Interviewer: The binder covers a patch of strands and adjoining loops on the H/ACA RNA-protein complex protein Gar1.

The target sequence is: MICLGKVSHLNTQNLAIVLAKEKVNKNTKIFDSEMKLVGRVVNIFGPVKQPYLAISANKGFRITRLVGREVYRK

The starting minibinder is: SEELELNGFIWIGDNRKEMAKYAKKLLKIVKKGKGKSAKDLKKLVKKIKKKLEKKKKISMTAWNILDTMEYLIDKGEYEILEDFLEAFIKANQ

Here is the predicted structure of the unmutated complex.
Amino acid sequence: MICLGKVSHLNTQNLAIVLAKEKVNKNTKIFDSEMKLVGRVVNIFGPVKQPYLAISANKGFRITRLVGREVYRK
Amino acid sequence: SEELELNGFIWIGDNRKEMAKYAKKLLKIVKKGKGKSAKDLKKLVKKIKKKLEKKKKISMTAWNILDTMEYLIDKGEYEILEDFLEAFIKANQ
């Protein structure tokens, strides 16, 4: 799995915001450090070299647990 | 599809020119006072959000960009905010 970066905060729409090391596509599956699928990318914005990702958590997953934690893609 | 790469910036569509005008105003304020301007910066970002909502033309990406600006102001990350604003303005000239 490839580390995309750390979740900096939740936005006002309850999405996890990551200042990412690389651009990823919308709908990319997102995993935690235990290799659990926790959500997907729903929006991408900002500079191409360091884009922001907005991540929507899977239903039933407590997205607040991701704040300050690294997230991954396959 | 709203995610377009333009001049090194990933942007979604509809309010680009208007957002660039606001970004220039924000950048001017940030460069003048940085942390001493936090109240004025937040007021302006909230005003922009309200204006775009009233027009019913605010996209998810425009909202997330404005929301991210507010977060950076709240955390005092003014260098990151300046870089973000400069990149956005450059991309949308």
């Amino acid at each position: 799995m490839i580390c995309l970066g750390k979740v900096s905060h939740l936005n006002t729409q309850n999405l996890a915001i990551v200042l990412a090391k690389e651009k990823v596509n919308k709908n990319t599956k997102i995993f935690d450090s235990e290799m659990k699928l926790v959500g997907r990318v729903v929006n991408i914005f900002g500079p191409v070299k360091q884009p922001y990702l907005a991540i929507s958590a899977n239903k039933g997953f407590r997205i607040t647990r991701l704040v300050g934690r690294e997230v991954y893609r396959k | 599809s709203e995610e377009l790469e333009l001049n090194g910036f990933i942007w979604i569509g509809d309010n680009r020119k208007e957002m660039a005008k606001y970004a220039k105003k924000l950048l001017k304020i940030v460069k003048k006072g940085k942390g001493k301007s936090a109240k004025d910066l937040k007021k302006l970002v909230k005003k922009i959000k309200k204006k775009l909502e009233k027009k019913k033309k605010i996209s998810m990406t425009a909202w997330n960009i404005l929301d991210t600006m507010e977060y950076l102001i709240d955390k005092g990350e003014y260098e990151i905010l300046e870089d973000f604003l400069e990149a956005f303005i450059k991309a949308n000239q």

How do they meet?

Designer: Binder Gly8 and Ile10 form backbone hydrogen bonds with target Val48 and Gly46. On the binder's third helix, Asn64 hydrogen-bonds to target Asn11 and Asn43 and lies against target Phe45. All structures and binding effects here come from computation rather than measurement.

Interviewer: Does Glu3Gly with Asn64Val outperform the starting design?

Designer: No, it is predicted to underperform, so the start remains our reference, the best design so far. Valine still touches target Phe45 but cannot make the amide's hydrogen bonds, while glycine gives up target Lys26 and Asn43. Either loss could matter.

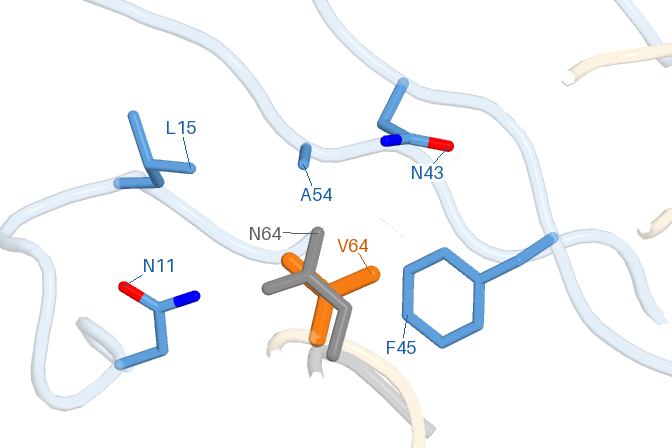
Asn64Val, old side chain gray and new orange, with target Asn11, Asn43 and Phe45 in blue. Dashes in these pictures mark polar contacts in a single prediction; the discussion ignores those that don't recur across predictions.

Interviewer: What does Trp11Met with Glu79Asp do to affinity?

Designer: It raises predicted affinity, and both mutations enter the reference. Neither position, on the second strand and fourth helix respectively, steadily touches the target before or after, so contacts don't explain the gain.

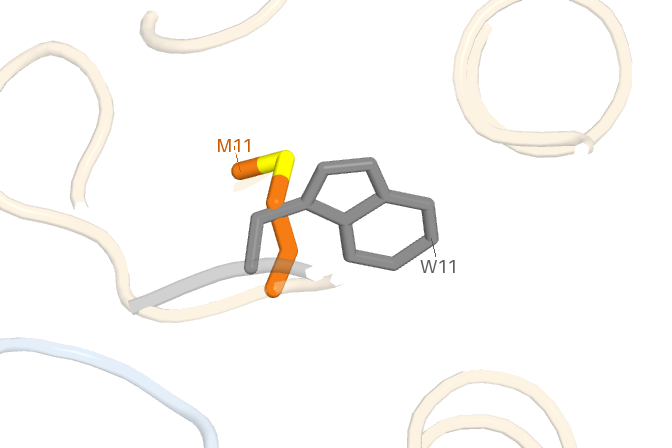
Trp11Met, with no target residue close enough to draw.

Interviewer: Would Phe9Val with Met60Gln compromise the binder's hold?

Designer: Yes, the modelled hold weakens. On the second strand, valine loses the ring's contact with target Gly46 and Pro47. Glutamine trades packing against target Val42 and Asn43 for a hydrogen bond to target Gln13, perhaps a poor exchange.

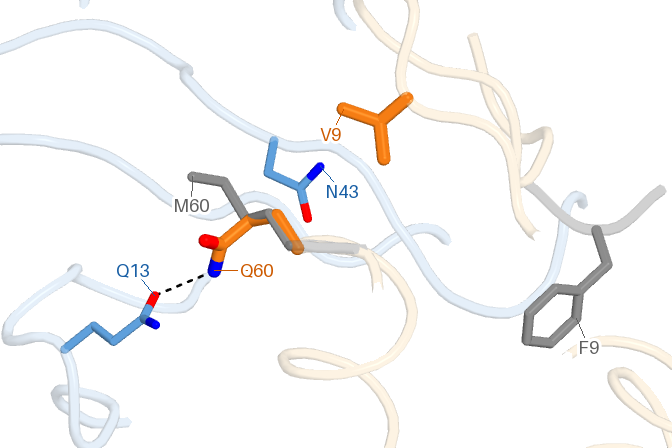
Phe9Val and Met60Gln near target Gln13 and Asn43, with the old binder overlaid on the new pose.

Interviewer: Is it correct that Asn64Ser with Ile65Leu beats the reference?

Designer: No, it is predicted to fall far behind. Both positions still meet target Phe45, but serine bonds only to target Asn43, apparently too short to bridge to Asn11. Binder Glu3 also loses its bond to target Asn43.

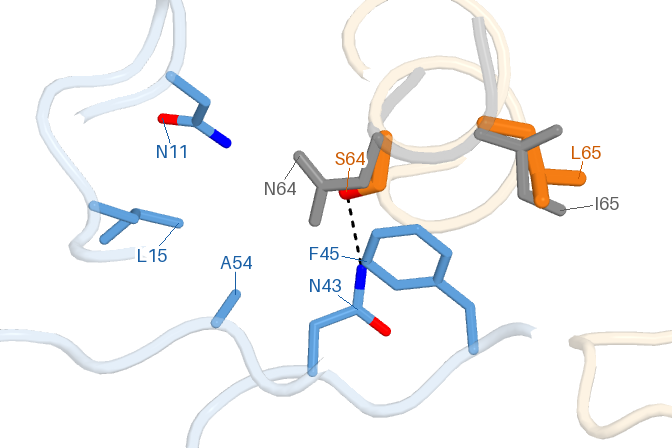
Asn64Ser and Ile65Leu beside target Asn11, Asn43 and Phe45.

Interviewer: How does Ile10Gln with Asn64Trp affect affinity?

Designer: Predicted affinity drops sharply. No reliable bound arrangement emerges, so the new contacts are unknown. Glutamine may poorly replace isoleucine against target Ile44, Phe45 and Val48, and tryptophan may crowd the asparagine's site.

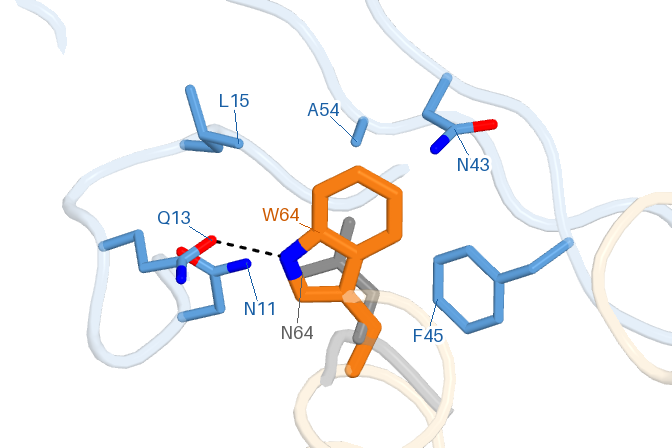
Asn64Trp with target Asn11, Gln13, Asn43 and Phe45.

Interviewer: Would Ser1Thr with Glu3Lys loosen the grip?

Designer: Unlikely; the predicted grip is about the same, and the reference stands. Neither new residue in the binder's opening loop steadily contacts the target. Glutamate's hydrogen bonds to target Asn43 and the Ile44 backbone disappear, suggesting they are dispensable.

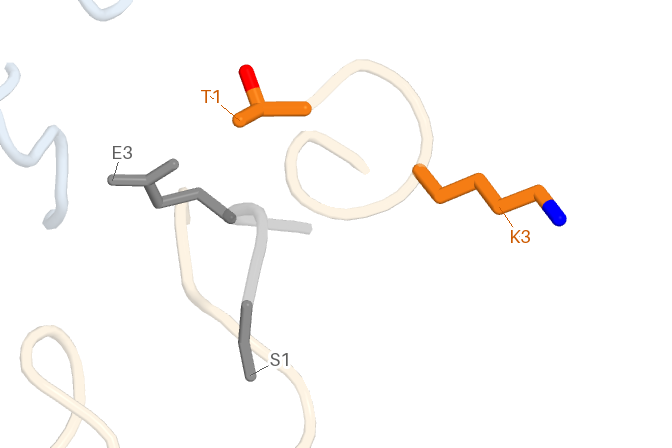
Glu3Lys and Ser1Thr, with the old binder overlaid on the new pose.

Interviewer: Does Val45Ile with Ile80Ala outperform the reference?

Designer: No, computed performance is on par, so neither is kept. Binder position 45, on the second helix, makes no steady target contact, and alanine removes only a glancing touch on target Tyr52.

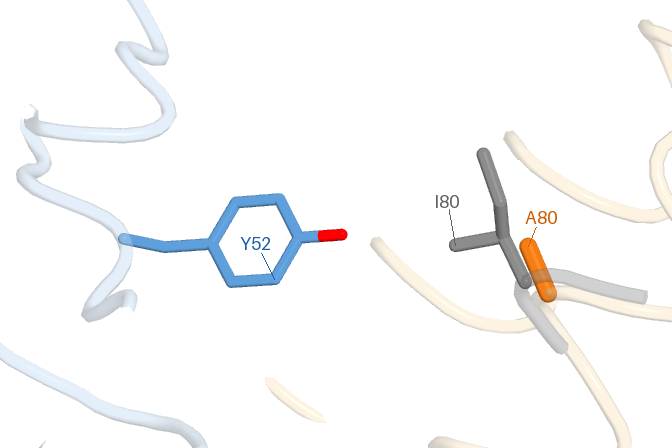
Ile80Ala near target Tyr52.

Interviewer: What happens to affinity with Ile10Tyr and Tyr71Leu?

Designer: It is predicted to fall. The new tyrosine retains isoleucine's contacts and adds target Pro51, while leucine still meets target His9. Binder Glu5 loses a salt bridge to target Lys23, but the contacts give no clear cause. Touching more residues need not mean fitting better.

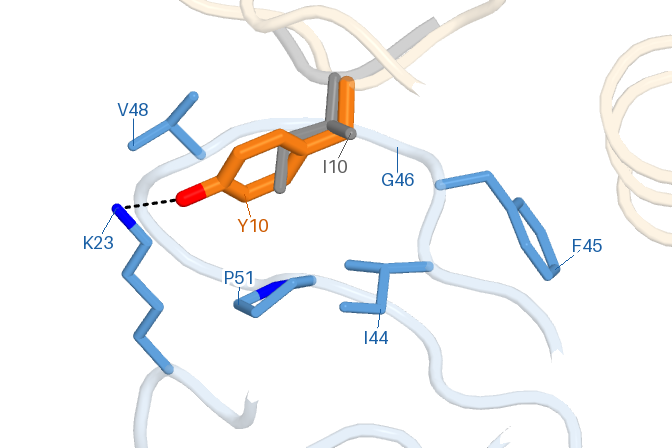
Ile10Tyr among target Lys23, Ile44, Phe45, Val48 and Pro51.

Interviewer: Would Leu4Val with Gly35Ser compromise binding?

Designer: Probably not; modelled binding stays about level, and neither is adopted. These positions, in the first strand and second helix, have no lasting target contact in either form.

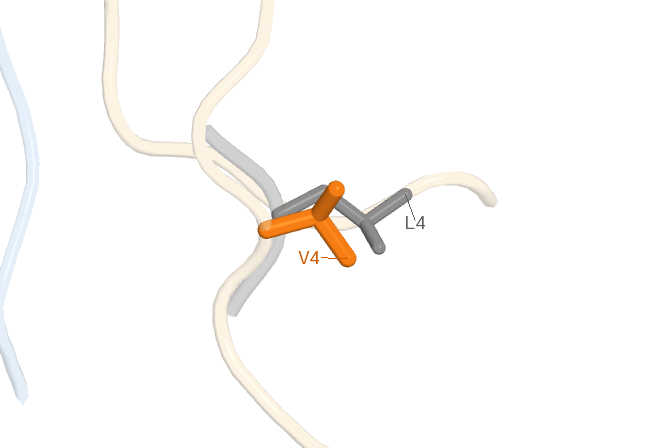
Leu4Val, with no target residue in drawing range.

Interviewer: Does the Asn64Gln and Leu72Arg variant bind better?

Designer: No, it is predicted to roughly match the reference, which stays. Glutamine hydrogen-bonds to target Gln13 instead of Asn11, retaining Asn43 and Phe45, so a longer amide seems tolerable. Arginine adds a hydrogen bond to target Tyr52, possibly offsetting losses such as binder Thr68's contact with target Phe45.

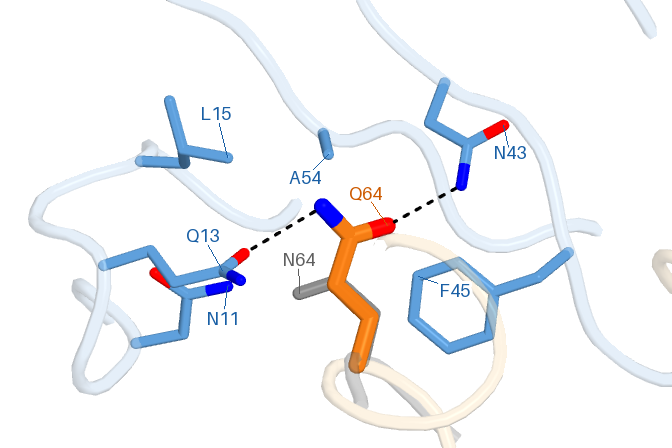
Asn64Gln beside target Asn11, Gln13, Asn43 and Phe45.

Interviewer: What do Ser1Asn and Ile80Leu do to affinity?

Designer: They raise computed affinity, and both are carried forward. Binder Asn1 gains a backbone hydrogen bond to target Lys26. Leucine has no steady target contact, but binder Ala87, on the same helix, now meets target Pro47. Either mutation could be responsible.

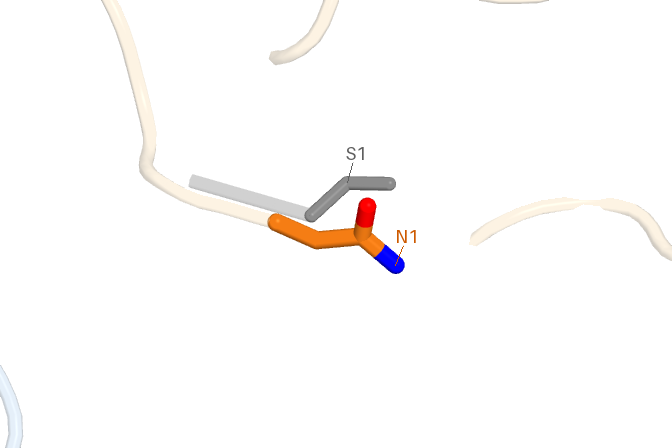
Ser1Asn, with no target residue near enough to show.

Interviewer: Would Leu4Val with Leu72Met weaken the hold?

Designer: Yes, a weaker hold is expected. Valine stays off the target, while methionine, on the third helix, rests against target Tyr52, which leucine only grazes. These contacts don't account for the decline.

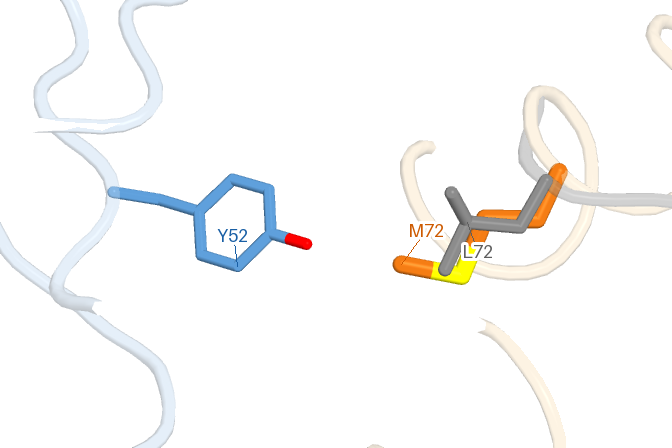
Leu72Met beside target Tyr52.

Interviewer: Is Asn7Phe with Ile12Glu an improvement?

Designer: No, it underperforms in the prediction. Neither loop position steadily touches the target before or after. Contacts shift elsewhere, with binder Glu3 losing its hydrogen bonds, so the effect may be indirect.

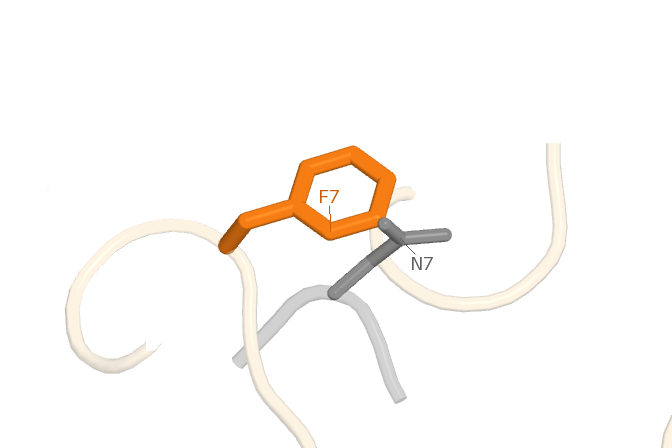
Asn7Phe, with no target residue close enough to draw.

Interviewer: Where do Asn64Ser and Ile65Asn take affinity?

Designer: Far lower, as modelled. Serine makes neither of the original hydrogen bonds, and both positions now merely brush target Phe45. Replacing isoleucine with a polar side chain plausibly leaves that ring less well covered.

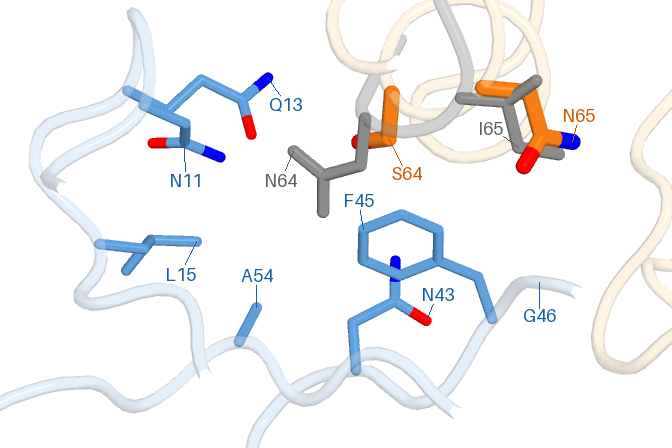
Asn64Ser and Ile65Asn near target Asn11, Asn43, Phe45 and Gly46.

Interviewer: Would Phe84Met with Ala87Val compromise the hold?

Designer: Yes, the predicted hold loosens. On the fourth helix, methionine keeps target Tyr52 but loses Pro47, which binder position 87 still touches as valine. A broad ring may span those two target residues better than a flexible chain.

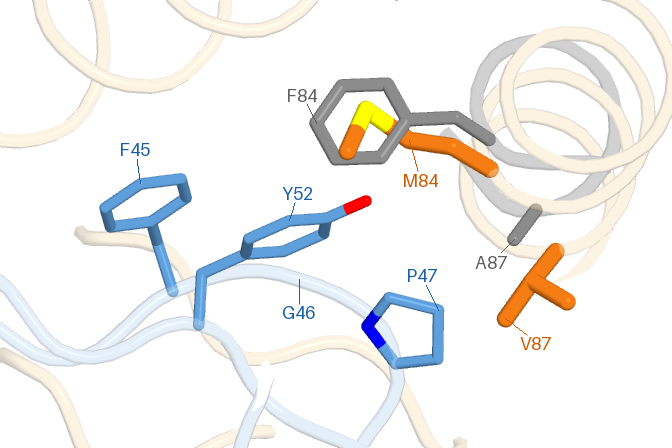
Phe84Met and Ala87Val with target Phe45, Pro47 and Tyr52.

Interviewer: Does Glu3Met with Asn64His beat the reference?

Designer: No, its computed binding is far worse. Methionine swaps glutamate's hydrogen bonds for packing against target Ile44. Histidine loses target Asn11 and contacts the same partners as the tolerated glutamine, so partners alone don't explain this. Its rigid ring may fit less comfortably.

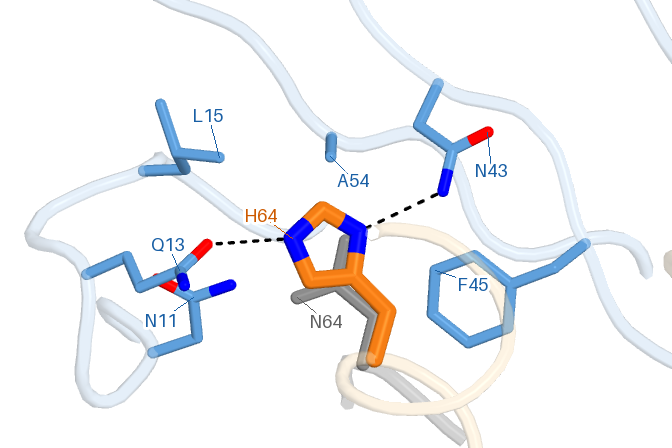
Asn64His beside target Asn11, Gln13, Asn43 and Phe45.

Interviewer: How does affinity respond to Ile73Val with Ile89Val?

Designer: It is predicted to rise, and both join the reference. Neither position steadily contacts the target, yet binder Leu80 now reaches target Leu19, and binder Phe84 adds target Phe45. Smaller side chains may let the third and fourth helices settle differently.

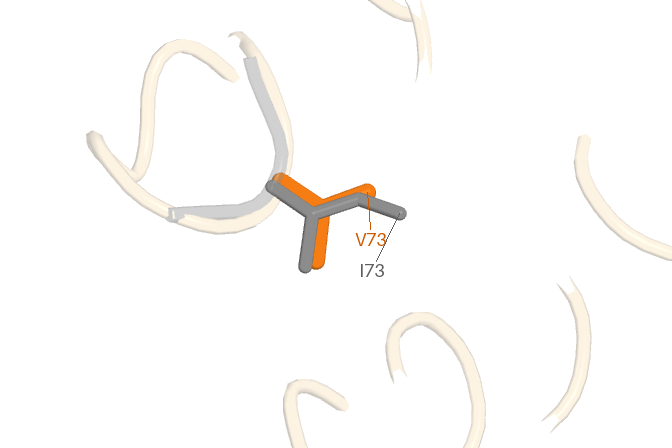
Ile73Val, with no target residue in drawing range.

Interviewer: Would Lys49Arg with Asn64Gly loosen the grip?

Designer: Yes, the expected loss is large. Arginine, like lysine, only skims target Thr12. Glycine has no side chain to bond with target Asn11 and Asn43, hardly touches target Phe45, and may also destabilize the helix.

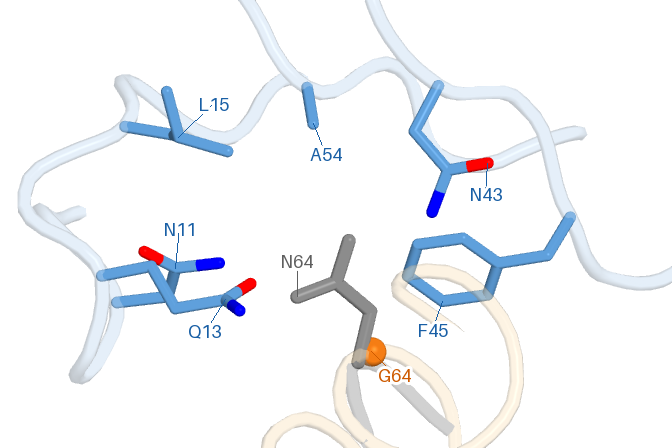
Asn64Gly near target Asn11, Asn43 and Phe45.

Interviewer: Does Leu80Ser with Phe84Ile outperform the reference?

Designer: No, it is predicted to do much worse. Serine loses target Leu19, and isoleucine keeps target Tyr52 but gives up Phe45 and Pro47. Together they seem to strip away much of the fourth helix's hydrophobic contact.

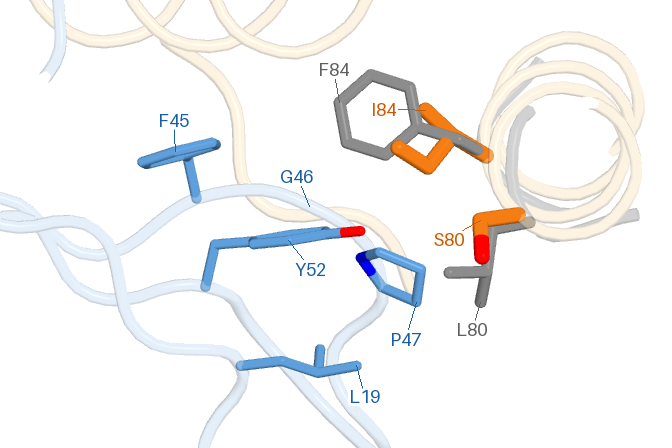
Phe84Ile and Leu80Ser with target Leu19, Phe45, Pro47 and Tyr52.

Interviewer: Which design is best overall?

Designer: The one carrying Ser1Asn, Trp11Met, Ile73Val, Glu79Asp, Ile80Leu and Ile89Val. It is predicted to bind far better than the start, with a confidently modelled interface.

Its sequence is: NEELELNGFIMIGDNRKEMAKYAKKLLKIVKKGKGKSAKDLKKLVKKIKKKLEKKKKISMTAWNILDTMEYLVDKGEYDLLEDFLEAFVKANQ

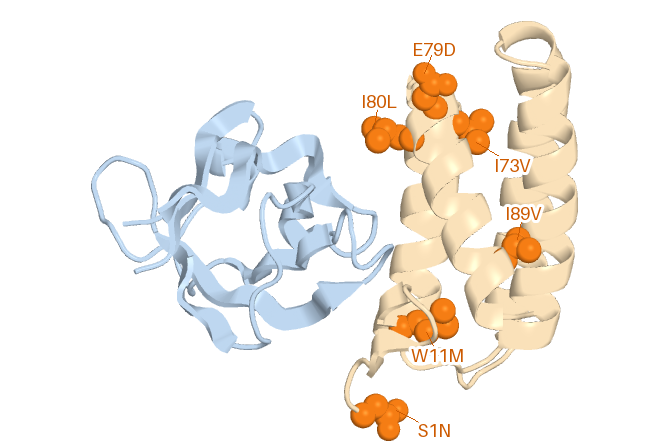
The final complex, target pale blue and binder pale orange, with side chains that differ from the start as orange spheres.

Interviewer: What does this target want from a binder?

Designer: The predictions favor hydrophobic cover around target Phe45, Pro47 and Tyr52, supplied by aromatic rings at binder positions 9 and 84 and isoleucines at 10 and 65, with binder Leu80 against target Leu19. They also favor an amide at binder position 64, where asparagine bridges target Asn11 and Asn43. The best design retains its backbone pairing with target Gly46 and Val48, plus hydrogen bonds from binder Trp63 and Asp67 to target Thr12, though no variant changes those two side chains.

The predictions argue against replacing the binder's interface rings, making its hydrophobic contacts polar, or putting small or ring-bearing residues at position 64. Because the mutations come in pairs, these preferences are inferences. The predicted gains come from keeping the central contacts while changing residues at or beyond the edge of the interface.